# Antibody variants against an Ada metal-binding domain protein

The target was a bacterial protein containing an Ada DNA repair metal-binding domain, and the sequence used may represent only one domain of it. The binding site spanned helical surfaces and neighbouring loops and strands. All structures and effects on binding described here were computed, and none was measured.

Target sequence: MWKLLDAQGEPSLSREPGRLGGHRRSKVYGRLDCPAALLALSKGGYRQHRVFFIDEPTAISAGFRPCGRCMVAEYRQWNSENRKQETECSSYHH

Starting antibody Fv: VH: EVQLVQSGAEVKKPGASVKVSCKASGYTSTRQPIHWVRQAPGQGLEWIGGILPAFGKPFYRRKFQGRVTMTADTSTSTVYMELSSLRSEDTAVYYCARPRLLYRFAFHYWGQGTLVTVSS VL: DVQVTQSPSSLSASVGDRVTITCRSSQSLDYDDGGNYLSWYLHKPGKAPQLLIYEGSNRASGVPDRFSGSGSGTDFTLTISSLQPEDFATYYCQQELNTPGTFGQGTKVEIK

Folding the sequences together gives this model.
Amino acid sequence: MWKLLDAQGEPSLSREPGRLGGHRRSKVYGRLDCPAALLALSKGGYRQHRVFFIDEPTAISAGFRPCGRCMVAEYRQWNSENRKQETECSSYHH
Amino acid sequence: EVQLVQSGAEVKKPGASVKVSCKASGYTSTRQPIHWVRQAPGQGLEWIGGILPAFGKPFYRRKFQGRVTMTADTSTSTVYMELSSLRSEDTAVYYCARPRLLYRFAFHYWGQGTLVTVSS
Amino acid sequence: DVQVTQSPSSLSASVGDRVTITCRSSQSLDYDDGGNYLSWYLHKPGKAPQLLIYEGSNRASGVPDRFSGSGSGTDFTLTISSLQPEDFATYYCQQELNTPGTFGQGTKVEIK
């Protein structure tokens, strides 16, 4: 059993591992192998806020936005709707 | 400008189902969730759930799980909420609502509301 | 679960009064970038709710500057600096952190 976040952002047990990762404080989701996320994990501090989702619709429903580094197409769509500038996975800016 | 237009008022008996529509016009992304919120007489606002039209994927408040079904028809820019096994306490005005900011929960746009009355 | 509680539940006021409504959250609503996961709505009978403030202190488009939001952490305030006749309504706070639609119980502002 795998601990994931559900569509309401609540912990849930799953028979399948998560396909996407996220950061609970910045509300950013991305690929499990995102270079920016992996770098943040290696530096510490990020791990305590690391969460996982079964799929993209679940992350979106939980209020997470796509990472501007590893999910560029999804981020461009998000940015064009919100008119926000090109923020990366914001938790990685330190 | 984004507008949300809902179907008209409904009167139902206990045990029946009701299906309310919400048609979006103006600029709107199919990746933006459409949410449903209700207000019963003398009560506050209560979130029911939402749907991601691009994925056809609903998400429900646990209280309503098993009684509510949300669907989307992207060809007509319309979402639907169906509530089954109606009780008198389901009498309320039902609103669809949409954030302006993608994947946020502050609802900038609201439908006009649909009164659903459940009476014996 | 994140819960929000408003006070007062109702108040009476006159046109021109300064009105203050508070909202307390069971968890911090602070954002990493300094914003807050809290919004405020105005609701009149027979009309749809109207967003006034989002992310703690940002006025929604078309909302008069007499409305302001402030606060951080768990304590938030909506202020109406000079109450107008159209401001008599019920006001709701909403947390935006988890499970959208967790609203406060409402504060009814009535004419004196």

Antibody residues carry the prefix H: (heavy) or L: (light) and are numbered sequentially along each chain; unprefixed residues belong to the target.

## The heavy-chain loops and the target helices

The starting design was altered by H:Pro33 to Phe, H:Phe55 to Leu and H:Arg100 to Asn. Its predicted grip was thereby greatly loosened. Of the three original residues, only H:Phe55 had made substantial contact, against Pro57 and Ile60. Losing that ring may have mattered, but the variant could not be placed reliably on the target.

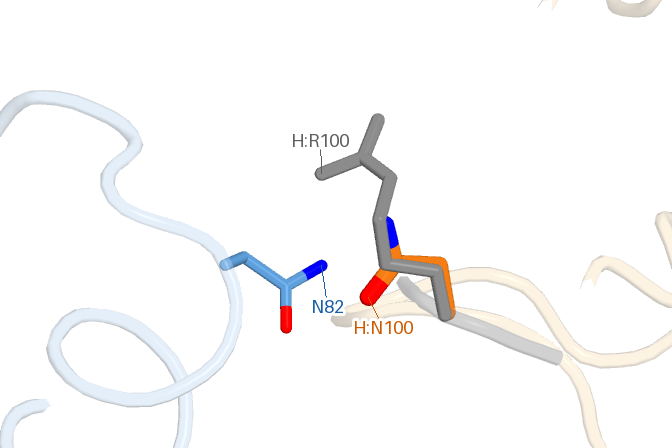
H:Arg100 to Asn, overlaid on the earlier pose near Asn82, with the old side chain gray, the new one orange and the target blue. In every panel, a dashed line is a polar contact in that particular model; a bond that most other predictions lack is treated as absent in the text.

When H:Phe55 to Asn and H:Arg98 to Tyr were introduced into the starting design, predicted binding declined steeply. No dependable pose emerged, plausibly because a nonpolar contact and the salt bridge from H:Arg98 to Glu81 were removed together.

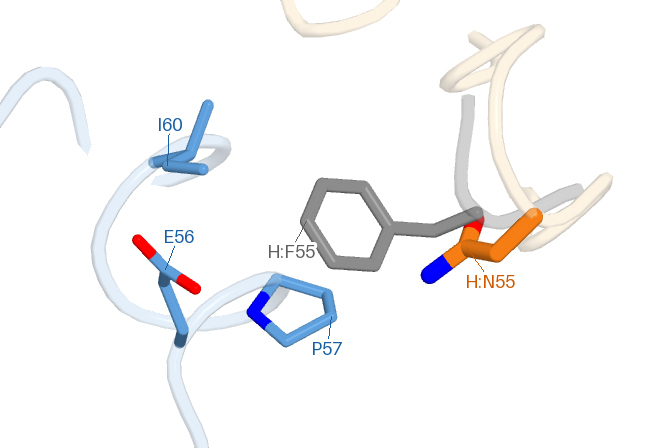
H:Phe55 to Asn beside Glu56, Pro57 and Ile60.

H:Phe55 to Tyr with H:Leu102 to Ser was expected to leave binding about as it was. Tyrosine preserved the aromatic contact with Pro57 and Ile60, whereas serine gave up leucine's packing against Trp78 and Glu81 and its backbone hydrogen bond to Asn82. The pose shifted, and new contacts, including a hydrogen bond from H:Ser29 to Glu81, may have compensated. The starting design remained the current lead.

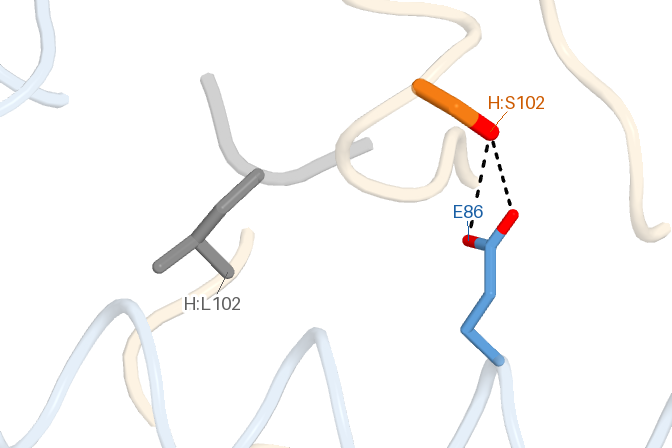
H:Leu102 to Ser near Glu86, with the earlier binder overlaid on the new pose.

The binder was next altered by H:Arg31 to Gly, H:Leu52 to Lys and L:Asp32 to Gly. Its modelled hold became far weaker, with no credible pose. The glycines removed salt bridges to Glu56 and Arg25, respectively, while lysine brought a charge where leucine had covered the nonpolar Pro57 and Ile60.

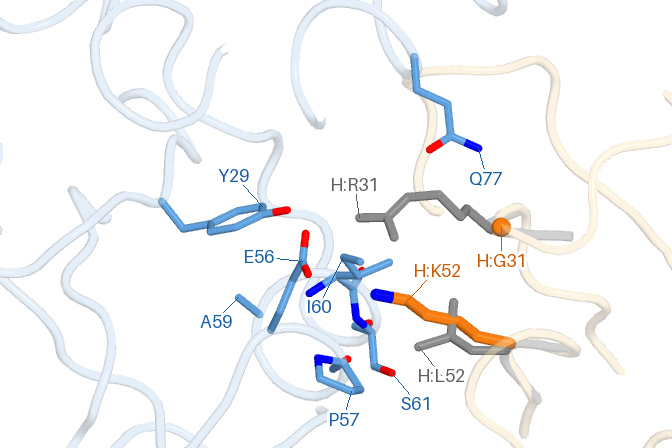
H:Leu52 to Lys and H:Arg31 to Gly, overlaid on the earlier pose near Glu56, Pro57, Ile60 and Gln77.

## The surfaces around Pro57, Gln8 and Arg25

When H:Lys57 to Phe and L:Pro100 to Arg were introduced, predicted binding improved greatly. H:Lys57 had formed a salt bridge with Asp55 and touched Pro57; in a shifted pose, phenylalanine lay against Ala7 and Pro57. L:Arg100 reached Gln8, where proline had made no lasting contact. Broader nonpolar coverage and longer reach could both have contributed, and this variant became the current lead.

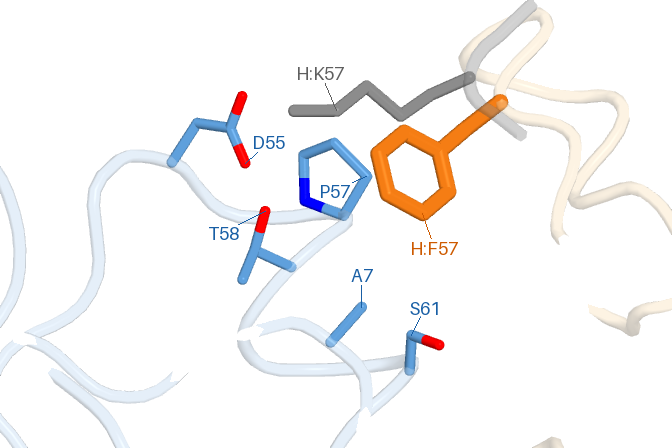
H:Lys57 to Phe among Ala7, Asp55, Pro57, Thr58 and Ser61.

H:Arg31 to Tyr with L:Asp32 to Gly was expected to weaken binding severely. No reliable pose was found. Neither replacement could retain the original salt bridges to Glu56 and Arg25, again suggesting that at least one of these charge pairs mattered.

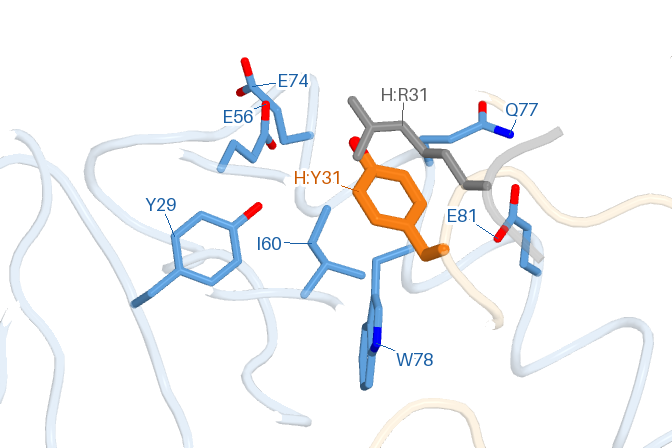
H:Arg31 to Tyr near Tyr29, Glu56, Gln77 and Glu81.

The current lead was altered by H:Phe55 to Pro and H:Phe57 to Asp. Its computed grip loosened sharply, and its placement became uncertain. The two rings had covered Ala7, Glu56, Pro57 and Ile60. Proline may have distorted the loop, and aspartate probably suited the acidic neighbourhood of Asp55 and Glu56 poorly.

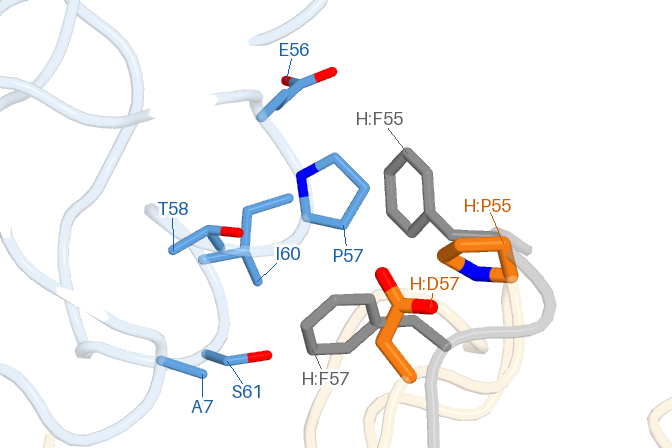
H:Phe55 to Pro and H:Phe57 to Asp facing Ala7, Glu56, Pro57 and Ile60.

## The Glu81 helix and the region of Ser61

When H:Arg100 to Ile and H:Leu101 to Phe were introduced, predicted binding held steady. Isoleucine kept arginine's contact with Cys89 but not Gln85, while phenylalanine extended the packing at Asn82 to Gln85 and Glu86. This edge appeared tolerant, but neither mutation was carried forward.

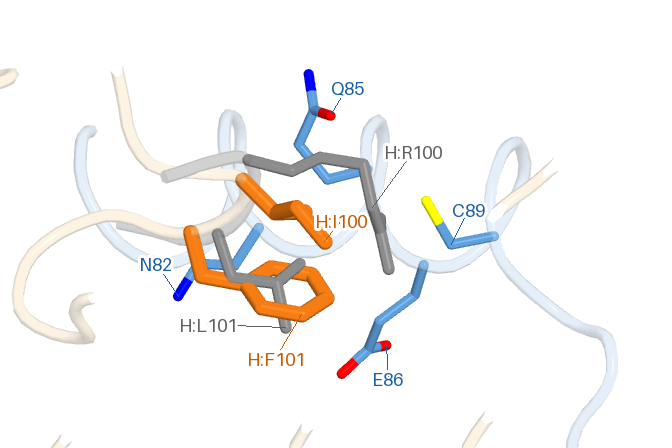
H:Arg100 to Ile and H:Leu101 to Phe alongside Asn82, Gln85, Glu86 and Cys89.

H:Gln32 to Tyr, L:Asp30 to Leu and L:Thr99 to Ile were together expected to improve binding. Unlike glutamine, H:Tyr32 engaged the helix, resting against Glu81 and hydrogen bonding to it and Gln85. L:Ile99 lost threonine's side-chain hydrogen bonds to Ser61 but kept the backbone bond and packing, and neither residue at L:30 made steady contact. Tyrosine offered the clearest explanation, although its effect was not isolated. All three mutations entered the current lead.

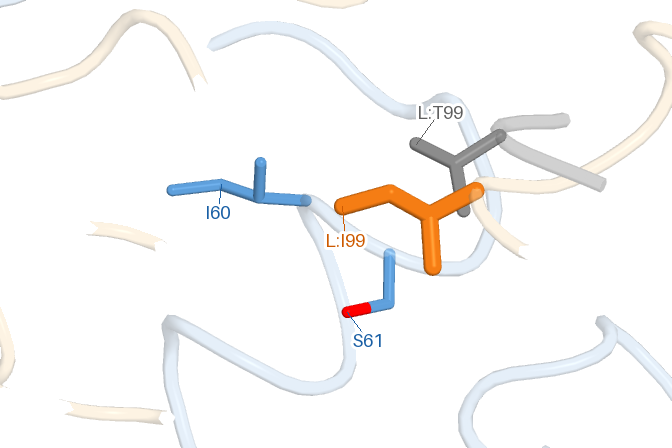
L:Thr99 to Ile next to Ile60 and Ser61.

This lead was altered by H:Tyr32 to Gln and H:Arg104 to Asp. Its predicted hold was greatly weakened, leaving no trustworthy pose. The reversion removed the tyrosine's bonds to the helix. H:Arg104 had sat near the like-charged Lys27, but had also donated a hydrogen bond to the Gly63 backbone, which aspartate could not replace.

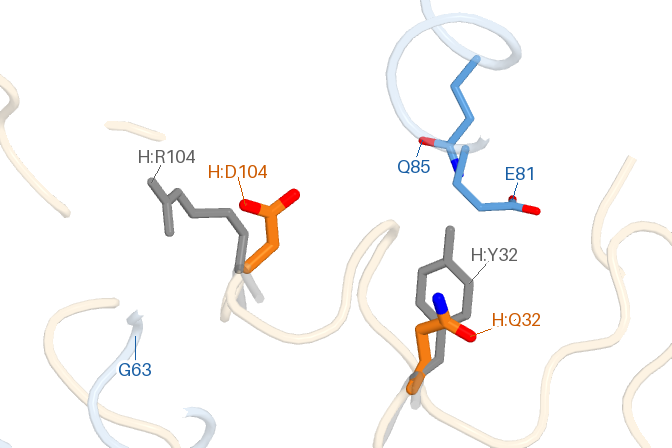
H:Tyr32 to Gln and H:Arg104 to Asp, overlaid on the earlier pose near Gly63, Glu81 and Gln85.

## The Ile60 patch and the light-chain flank

When H:Leu52 to Gln and H:Tyr109 to His were introduced into the current lead, computed binding fell markedly. The complex could not be modelled with confidence. H:Tyr109 had only grazed Gln85, so a polar amide replacing leucine against Pro57 and Ile60 seemed the likelier cause.

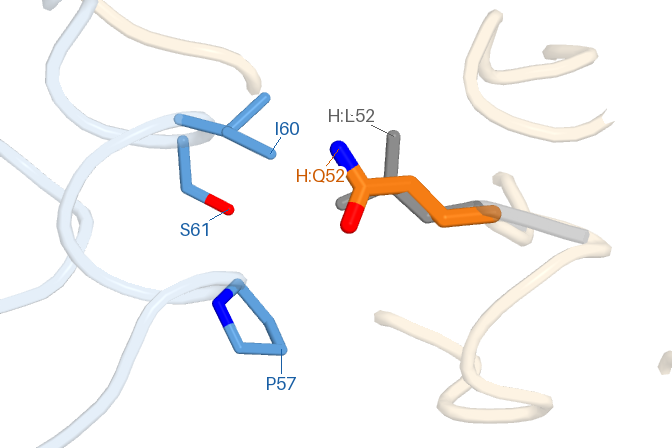
H:Leu52 to Gln, overlaid on the earlier pose beside Pro57, Ile60 and Ser61.

H:Phe55 to Trp with L:Tyr37 to Gly was expected to weaken binding greatly. Tryptophan still covered Glu56, Pro57 and Ile60, but glycine lost tyrosine's contact with Lys27, and heavy-chain packing against Trp78 and Glu81 diminished. Either the bulkier ring or the missing tyrosine could have been responsible.

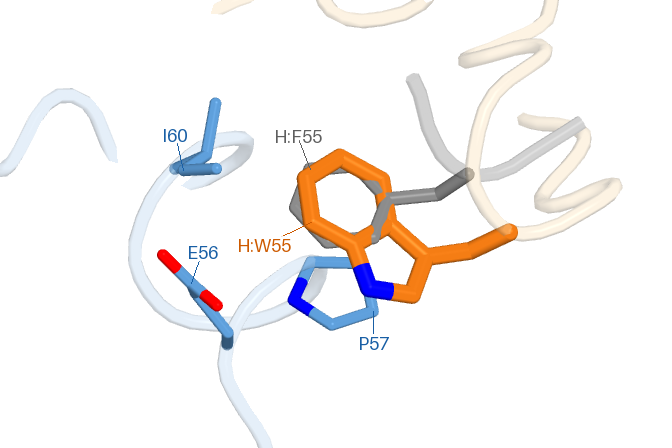
H:Phe55 to Trp against Glu56, Pro57 and Ile60.

The current lead was altered by L:Ile99 to Thr and L:Arg100 to Ser. Its modelled grip was thereby loosened. Threonine added hydrogen bonds to the backbones of Ala7 and Ser61, but the short serine scarcely reached Gln8. This was consistent with a useful role for arginine, without excluding one for isoleucine.

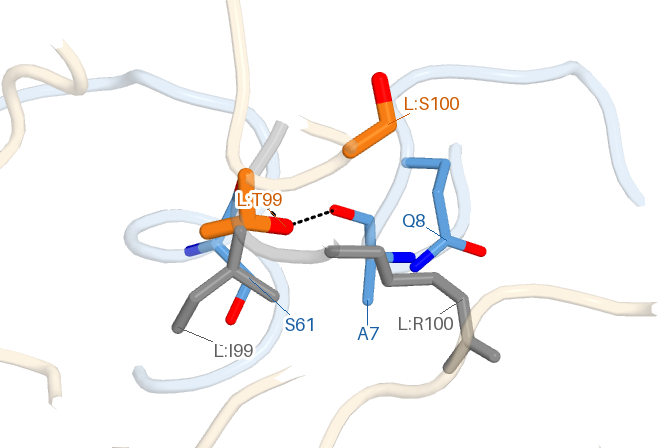
L:Ile99 to Thr and L:Arg100 to Ser near Ala7, Gln8 and Ser61.

## The centre and rim of the interface

When H:Arg31 to Phe and H:Tyr103 to Glu were introduced into the current lead, predicted binding declined drastically, and no convincing pose remained. H:Arg31 had bonded to Tyr29 and Glu56, while H:Tyr103 had nestled among Ile60, Phe64, Arg65, Pro66 and Trp78. That largely nonpolar pocket was probably a poor home for a carboxylate.

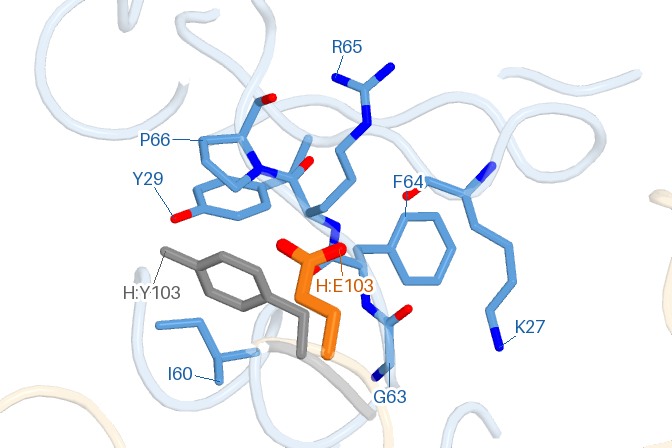
H:Tyr103 to Glu, overlaid on the earlier pose among Ile60, Phe64, Arg65 and Pro66.

H:Pro33 to Val with L:Gly35 to Lys was expected to improve binding. Neither original residue had made steady contact, and their replacements only brushed Ser61 and Glu86, respectively, so direct contacts explained little. A shift in pose may have helped, bringing H:Trp47 against Gln8 and H:Phe57 against Ala7 and Thr58. Both mutations were retained.

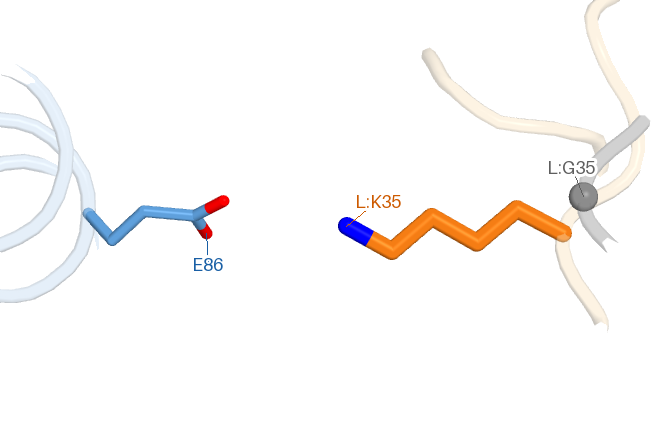
L:Gly35 to Lys near Glu86, with the earlier binder overlaid on the new pose.

## The interface as a whole

This last variant was the best overall, with a confidently modelled interface and far better predicted binding than the start. It carried H:Tyr32, H:Val33, H:Phe57, L:Leu30, L:Lys35, L:Ile99 and L:Arg100.

Final antibody Fv: VH: EVQLVQSGAEVKKPGASVKVSCKASGYTSTRYVIHWVRQAPGQGLEWIGGILPAFGFPFYRRKFQGRVTMTADTSTSTVYMELSSLRSEDTAVYYCARPRLLYRFAFHYWGQGTLVTVSS VL: DVQVTQSPSSLSASVGDRVTITCRSSQSLLYDDGKNYLSWYLHKPGKAPQLLIYEGSNRASGVPDRFSGSGSGTDFTLTISSLQPEDFATYYCQQELNIRGTFGQGTKVEIK

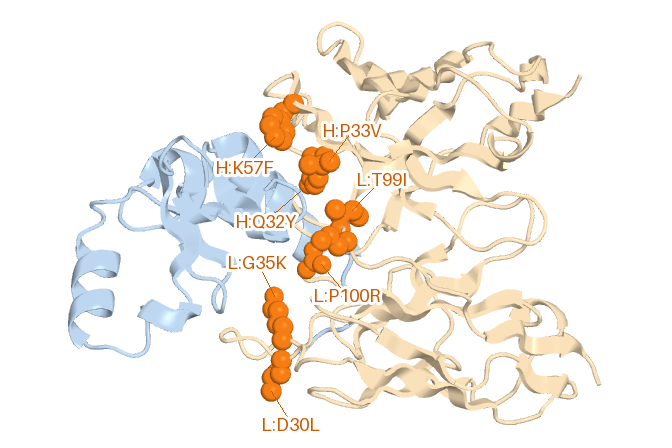
The final complex, with the target pale blue, the binder pale orange and side chains differing from the start as orange spheres.

The predictions favoured a nonpolar centre, with leucine at H:52 and aromatic rings at H:55, H:57 and H:103 covering the surface around Pro57 and Ile60. Around it, they favoured arginine at H:31 for Glu56, aspartate at L:32 for Arg25, tyrosine at H:32 for Glu81, and arginine at L:100, which in the final model contacted Gln8 and paired with Glu10. Positions H:100 to H:102 tolerated some substitutions.

Because mutations always came in groups, these preferences remained inferences. With that reservation, the predictions argued against polar or charged replacements in the nonpolar centre, against removing the flanking salt bridges together, and against combining tryptophan at H:55 with loss of the L:Tyr37 ring.